# Design review: an antibody Fv against a Nocardioides DUF1801 protein

An arginine on a target loop, contacted by both antibody chains at the outset, marks this site on the DUF1801 domain-containing protein from Nocardioides.

Target sequence: MARKFADVESYLASFPDDVRAVLEAVRRAVLRAVPDAEETIAYDMPTYRLDGTALVHFAGWTTFVSLYPMPVFEGALETELAAYRATRGTGRFPLDRPIPYDLIEQVVRAMAAARS

Starting design: VH: EVKLHQSGAELVNPGASVKISCKAPGYKKTFSSLEWVKQRPGHGLEWIGEIILRSKFENYNEKFKDKATFTADTSSNTAYMQLSSLTSDDSAVYYCAKDFLDYWGQGTTVTVSS VL: DIELTQSPSSMYASLGERVTITCKASQDIINMFNWFQQKPGKSPKTLIYHPSQLLDGVPSRFSGSGSGQDYSLIISSLEFEDMGIYYCLQFFLQYQTFGGGTKLELK

Here is the predicted structure of the unmutated complex.
Amino acid sequence: MARKFADVESYLASFPDDVRAVLEAVRRAVLRAVPDAEETIAYDMPTYRLDGTALVHFAGWTTFVSLYPMPVFEGALETELAAYRATRGTGRFPLDRPIPYDLIEQVVRAMAAARS
Amino acid sequence: EVKLHQSGAELVNPGASVKISCKAPGYKKTFSSLEWVKQRPGHGLEWIGEIILRSKFENYNEKFKDKATFTADTSSNTAYMQLSSLTSDDSAVYYCAKDFLDYWGQGTTVTVSS
Amino acid sequence: DIELTQSPSSMYASLGERVTITCKASQDIINMFNWFQQKPGKSPKTLIYHPSQLLDGVPSRFSGSGSGQDYSLIISSLEFEDMGIYYCLQFFLQYQTFGGGTKLELK
């Protein structure tokens, strides 16, 4: 069937200005972590692939941004992630408070490093 | 072994509120989030919402946003759901749960008297 | 806004019979999908997640398949302990939804 969004630009354009600005900043944090990733749309969400295999997705919702997956880490990183750890292996970053873009970058970088 | 333990059955008057607790006594692992589910006889399962315990961030099914309120006490690894303005439609078994593992509470029966 | 339609809503089956339960989503939910079992008087239990992966301790007679909008739970040879209600769940959107359930009874 036809995809709802042709690319990440069209996905982001579907959001109100304030949410779009947040999602743009999330996008930049992901790309800082994995600058060589293929950016595409899969499952109607921004998707980042390394070597043809999906690494991470994010999506905007009414009250939060989700990160799929957000695996369990150890140490200081996991201590910081606990505030954002939702059910079913997902991350949820509330829009009613500051989004931790540097933490998102750290997570994605750690996920990419674990692949190798 | 994780077992979620919920507070006991409640018989309450219409218009009242009830607060259900959910905890994992003796559990050492970090408990990041819980979700809540409603089951009325003959009506199957309805997802109420979830709470992230550390941040106390709440995500509600729109159907329940004016009925249920989640809170948590991270020091005791305990989550709570309060149901307000009770009516007969709120009579049900309420479960707390975590994801696709065998982490379900035993259920709490709430009966709203007529 | 995703509806999950389970079929059948109830059924009778004999011991040893192959049982198939289906769940159809109103849109593509990209395998963000689980199956649950609830025996009489008990809490629900997760059987299958990401529509085909069995939880540890779930008997191998259970299997799951599907993608997109169409998902199935199969019991290859029905056992007495398999009686109960089976629910599907989607967790793709902000709000999660259960299917209406399939009650499985011994013939």

That arginine is Arg88. Binder residues are always labelled heavy or light, and unlabelled residues are the target's; numbering is sequential along each chain. All structures and binding changes here are computational predictions, not observations.

## The Arg88 loop and the Trp61–Phe64 patch

Predicted binding with heavy I52F + heavy N59Y + light Q94T worsens sharply. In the starting design, heavy Ile52 lies along Ala83–Ala86, heavy Asn59 meets Phe64, and light Gln94 meets Trp61 and Phe64. The variant cannot be placed reliably, so the cause is unresolved.

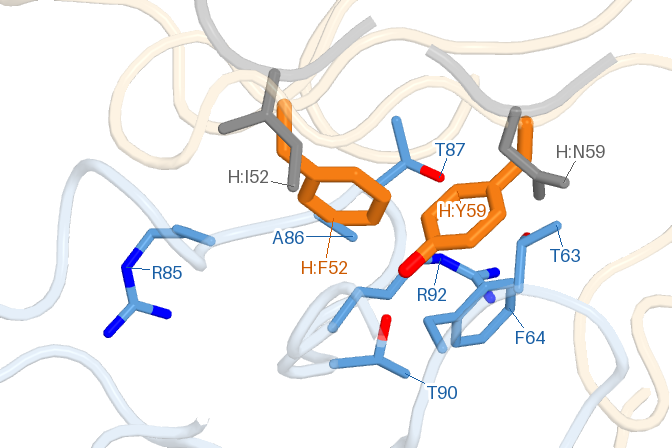
Heavy I52F + N59Y laid onto the earlier pose near Phe64, Ala86 and Arg92, with old side chains gray, new ones orange and target residues blue. Here and below, any dashes link polar atoms that lie close in one sampled model; the description keeps to bonds found in a majority of the models.

If heavy S33L + heavy L34S + light Q96H is introduced, the computed verdict is severe impairment. Heavy Ser33 originally hydrogen-bonds to the Thr87 backbone and light Gln96 to Arg88, while heavy Leu34 only grazes Thr87. Losing those bonds may matter, but the new geometry is uncertain.

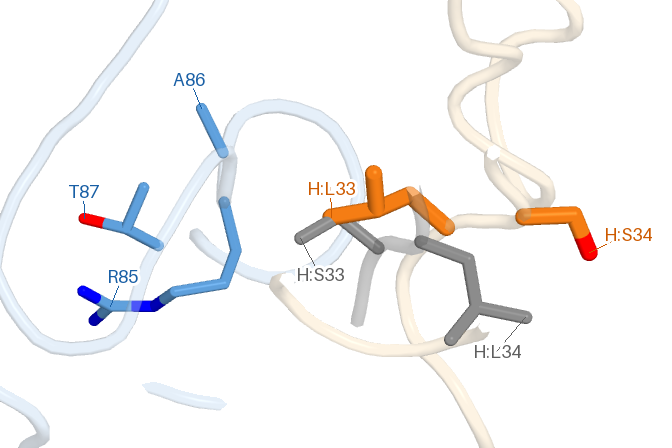
Heavy S33L + L34S beside Arg85, Ala86 and Thr87.

As a variant of the starting design, light L93G + Q94E is a stronger predicted binder. In CDR-L3, light Gly93 gives up leucine's packing against Trp61, while light Glu94 keeps Trp61 and Phe64 and adds a hydrogen bond to Thr62. A carboxylate plausibly suits that hydroxyl. This becomes the working design.

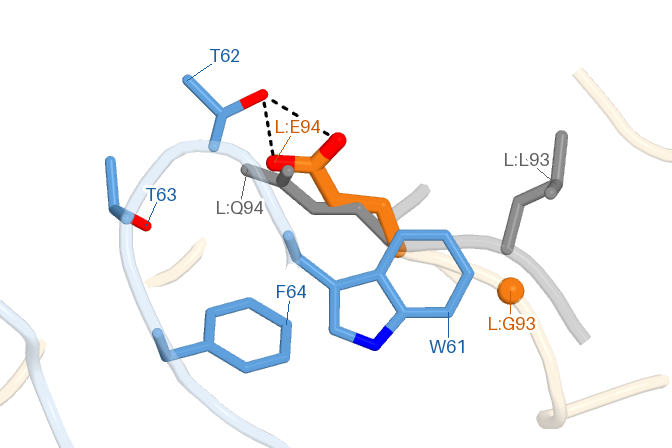
Light L93G + Q94E with Trp61, Thr62, Thr63 and Phe64.

Where heavy S32E + light N34H is made, modelled affinity slips. Heavy position 32 trades packing on Arg85 for a glancing contact with Ala82, and light position 34 loses its faint touch on Arg88. Heavy Glu35 also loses its Arg88 salt bridge, although heavy Phe100 and light Tyr49 gain contacts along that loop.

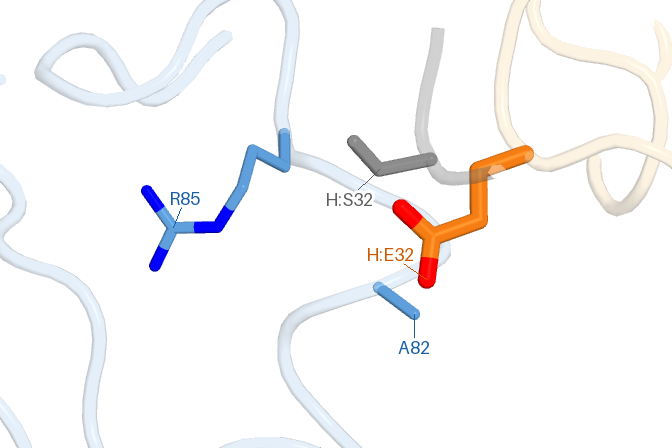
Heavy S32E near Ala82 and Arg85.

## The Phe64–Pro94 surface and neighbouring loops

If heavy R54N + F57L + D99E is tested, it is expected to fall far behind the working design. Beforehand, heavy Arg54 bonds to the Thr79 backbone, heavy Phe57 covers Phe64 and Pro94, and heavy Asp99 bonds to the Arg88 backbone. No dependable structure shows what survives.

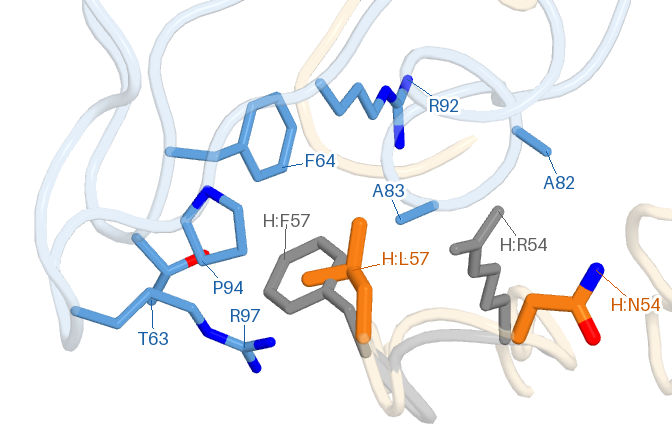
Heavy R54N + F57L near Phe64, Ala82, Ala83 and Pro94.

The heavy I52L + heavy F57H + light G93P variant may well bind far less tightly, the prediction suggests. It alters hydrophobic contacts with Ala83–Ala86, Phe64 and Pro94, and replaces a flexible, scarcely contacting glycine with proline. Shape or backbone strain could be responsible, but its placement is unclear.

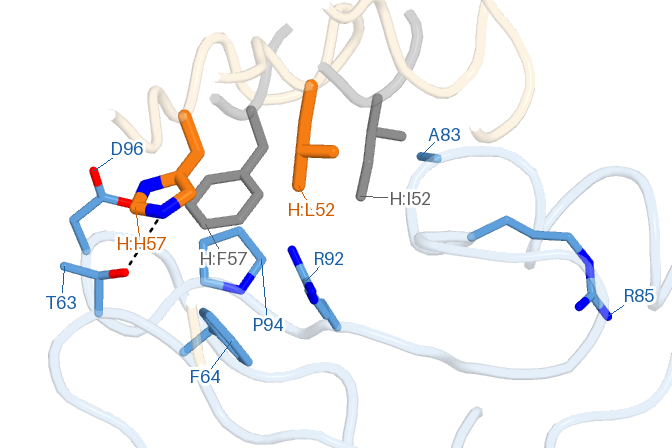
Heavy I52L + F57H near Phe64, Ala83, Arg85 and Pro94.

Computed binding with heavy F57W + light F91M holds. Heavy Trp57 keeps Phe64 and Pro94 and also reaches Arg92 and Arg97, while light position 91 moves from Arg88 to Thr87. The larger ring seems tolerated, but the pair brings no clear gain and is not kept.

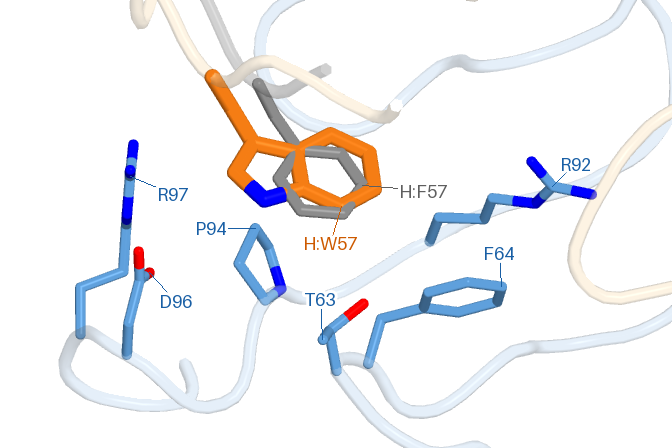
Heavy F57W with Phe64, Arg92, Pro94 and Arg97.

With heavy S33H + heavy S55R + light D28N, the predicted verdict is a large impairment. The two serines originally bond to the Thr87 and Ala83 backbones, and light Asp28 rests against Tyr43. An arginine near Arg97 could be repelled, though there is no trustworthy pose to check.

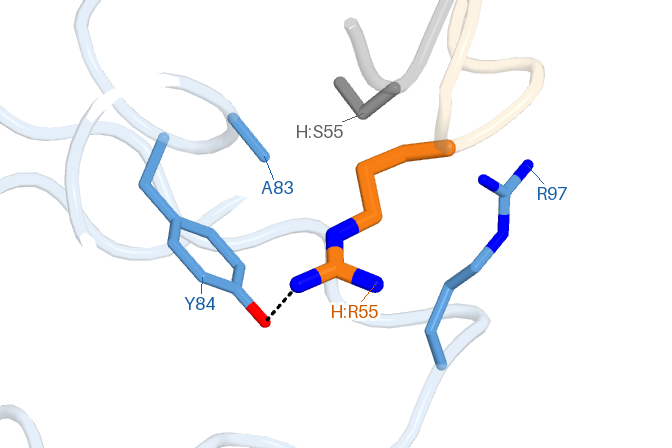
Heavy S55R near Ala83, Tyr84 and Arg97.

## Thr62, Thr87 and the CDR-L3 face

Where heavy D99T + light E94L is made, expected affinity drops steeply. Two carboxylates disappear, from residues that hydrogen-bond to the Arg88 backbone and Thr62 respectively. A leucine side chain cannot make such a bond, which may contribute; the variant's own contacts remain undetermined.

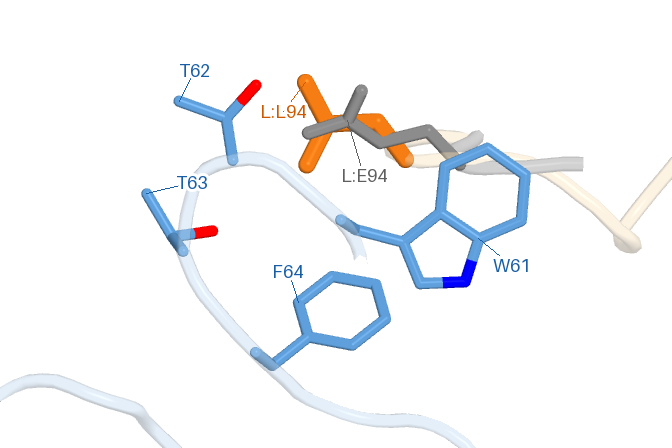
Light E94L beside Trp61, Thr62, Thr63 and Phe64.

Heavy F57Y + light M32Q + light F91D is predicted to come out ahead of the working design. Heavy Tyr57 keeps Pro94 and hydrogen-bonds to Thr63, light Gln32 keeps Tyr68 and bonds to Thr90, and light position 91 shifts from Arg88 to Thr87. Polar groups appear to suit these threonines. The heavy Glu35–Arg88 salt bridge is lost here, as in both the weaker heavy S32E and neutral heavy F57W variants, so that loss does not explain the outcomes. All three changes carry forward.

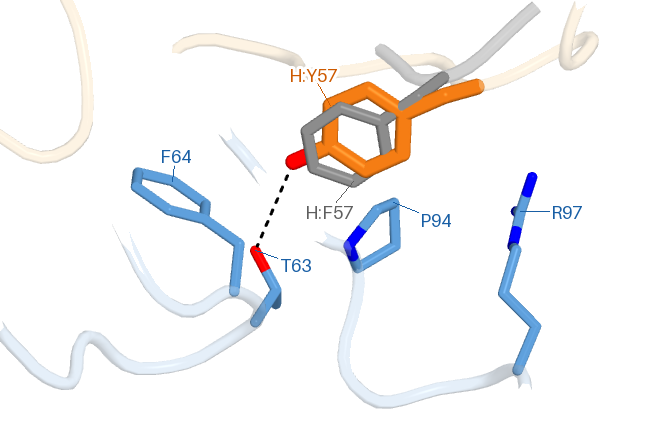
Heavy F57Y with Thr63, Phe64, Pro94 and Arg97.

As modelled, light N34R + D91M may well bind much less tightly. Light Asn34 sits at the edge of Arg88 and light Asp91 against Thr87. Adding a positive charge while removing a negative one could be unfavorable so near Arg88, although no reliable complex emerges.

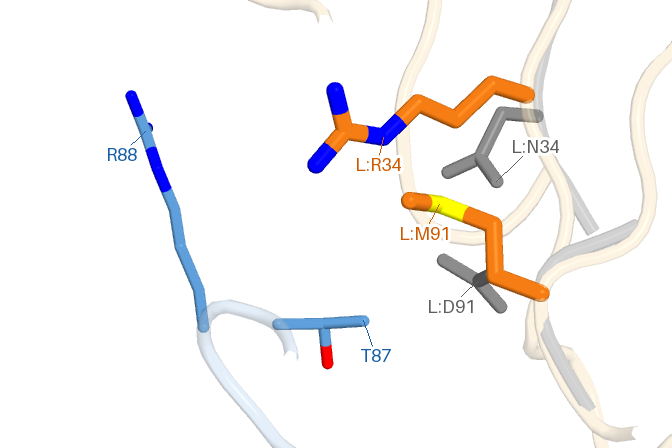
Light N34R + D91M near Thr87 and Arg88.

Predicted binding with light D91N + E94F worsens greatly. In the working design, light Asp91 contacts Thr87, and light Glu94 bonds to the side chains and backbones of Thr62 and Thr63. A phenyl ring cannot reproduce that network, a plausible cost even though the variant's arrangement is unsettled.

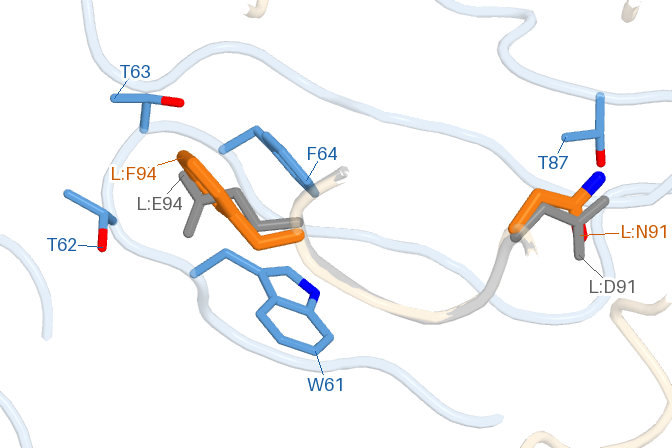
Light D91N + E94F with Trp61, Thr62, Thr63 and Thr87.

If heavy S55Y + heavy D102N + light F92T is introduced, the computed result is major impairment. Beforehand, the heavy Ser55 backbone bonds to Arg97, heavy Asp102 forms a salt bridge with Arg88, and light Phe92 nestles against Met45, Trp61 and Tyr68. Lost charge and aromatic packing are both suspects, but the new contacts cannot be assigned.

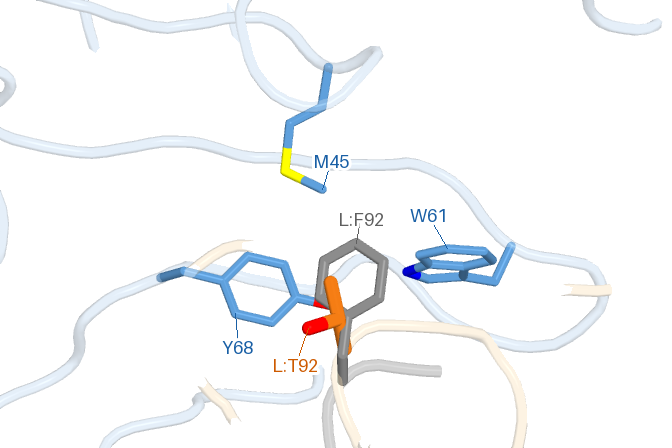
Light F92T beside Met45, Trp61 and Tyr68.

## The stretch from Tyr84 to Arg97

As a variant of the working design, heavy S33F + S55G + F100S is a stronger predicted binder. Where serine only brushes Arg85, heavy Phe33 packs against Tyr84, Arg85, Ala86, Arg92 and Pro94. Heavy Ser100 keeps Thr87 and Arg88 but releases Arg85 and Ala86, perhaps making room for that ring. Heavy position 55 loses its backbone bond to Arg97, while the heavy Arg54 and Lys56 backbones gain bonds to Arg97 and Asp96. The changes share the credit and are kept together.

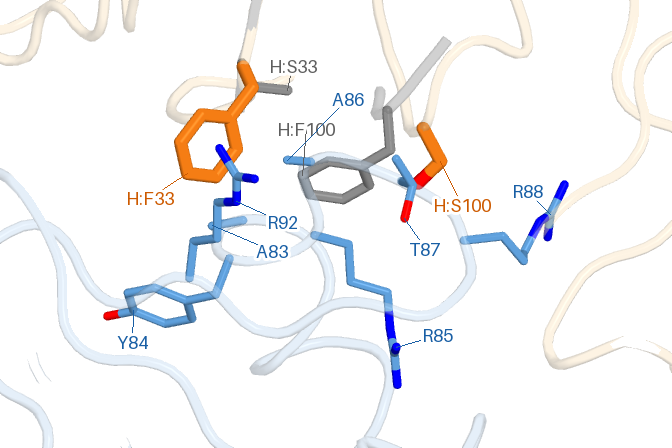
Heavy S33F + F100S near Tyr84–Arg88 and Arg92, with the old binder laid onto the new pose.

Where heavy L101Y + light Y49N is made, modelled affinity is preserved. Heavy Tyr101 firms up a marginal contact with Thr87, while light position 49, in the framework, keeps Arg88 but loses Val72. Gains and losses may cancel, and the working design stays unchanged.

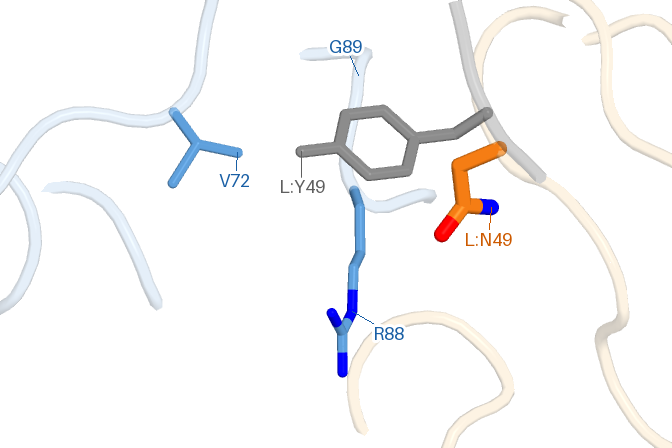
Light Y49N with Val72, Arg88 and Gly89.

Heavy I52R + heavy S100T + light G93M is expected to finish far behind the working design. Heavy Thr100 adds contact with Arg85 and light Met93 with Trp61. However, heavy Arg52, though touching Pro94, puts a positive charge beside Arg97, where isoleucine otherwise packs. Repulsion may outweigh the added contacts.

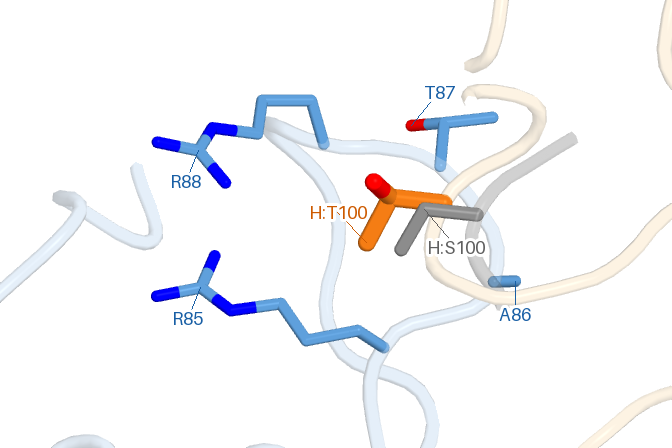
Heavy S100T beside Arg85, Ala86, Thr87 and Arg88.

On the prediction, heavy F33W + heavy G55S + light F92L may well bind far less tightly. Heavy Trp33 gains bonds to the Ala83 and Arg85 backbones but loses Pro94, and light Leu92 keeps Tyr68 but loses Met45. Heavy Ser55 bonds to Arg97, while heavy Arg54 and Lys56 lose their backbone bonds. The new hydrogen bonds apparently do not compensate.

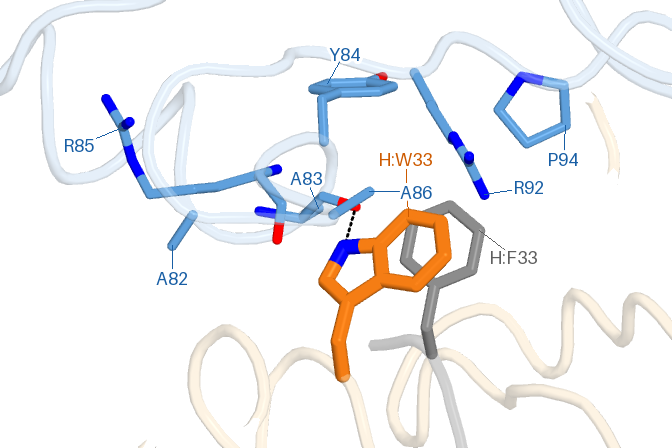
Heavy F33W with Ala83, Tyr84, Arg85, Arg92 and Pro94.

## The whole interface

The best design combines heavy S33F + S55G + F57Y + F100S with light M32Q + F91D + L93G + Q94E, and is predicted to bind far better than the start.

Final design: VH: EVKLHQSGAELVNPGASVKISCKAPGYKKTFSFLEWVKQRPGHGLEWIGEIILRGKYENYNEKFKDKATFTADTSSNTAYMQLSSLTSDDSAVYYCAKDSLDYWGQGTTVTVSS VL: DIELTQSPSSMYASLGERVTITCKASQDIINQFNWFQQKPGKSPKTLIYHPSQLLDGVPSRFSGSGSGQDYSLIISSLEFEDMGIYYCLQDFGEYQTFGGGTKLELK

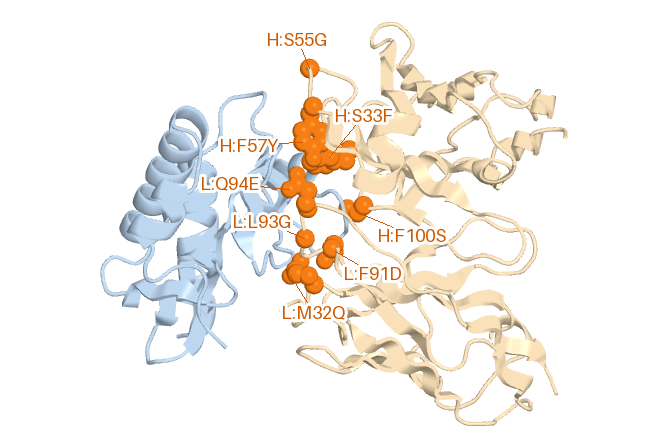
The final complex, with the target pale blue, the binder pale orange and side chains that differ from the start as orange spheres.

The predictions favor acidic partners for the target's arginines: heavy Asp102 for Arg88 and heavy Glu50 for Arg92. They also favor hydrogen-bond acceptors at its threonines, with light Glu94 at Thr62 and light Asp91 at Thr87. Aromatic rings supply much of the packing: heavy Phe33 across Tyr84–Ala86 and Pro94, heavy Tyr57 on Phe64 and Pro94, and light Phe92 on Met45 and Tyr68. Small residues accompany them at heavy 55, heavy 100 and light 93.

The predictions disfavor adding arginine near Arg88 or Arg97, replacing heavy Ile52 or light Phe92, and removing the interface carboxylates. Bulk at heavy 33 is not enough, since leucine, histidine and tryptophan there all appear in variants computed to be much weaker. Because every variant combines changes, each of these single-position preferences remains an inference.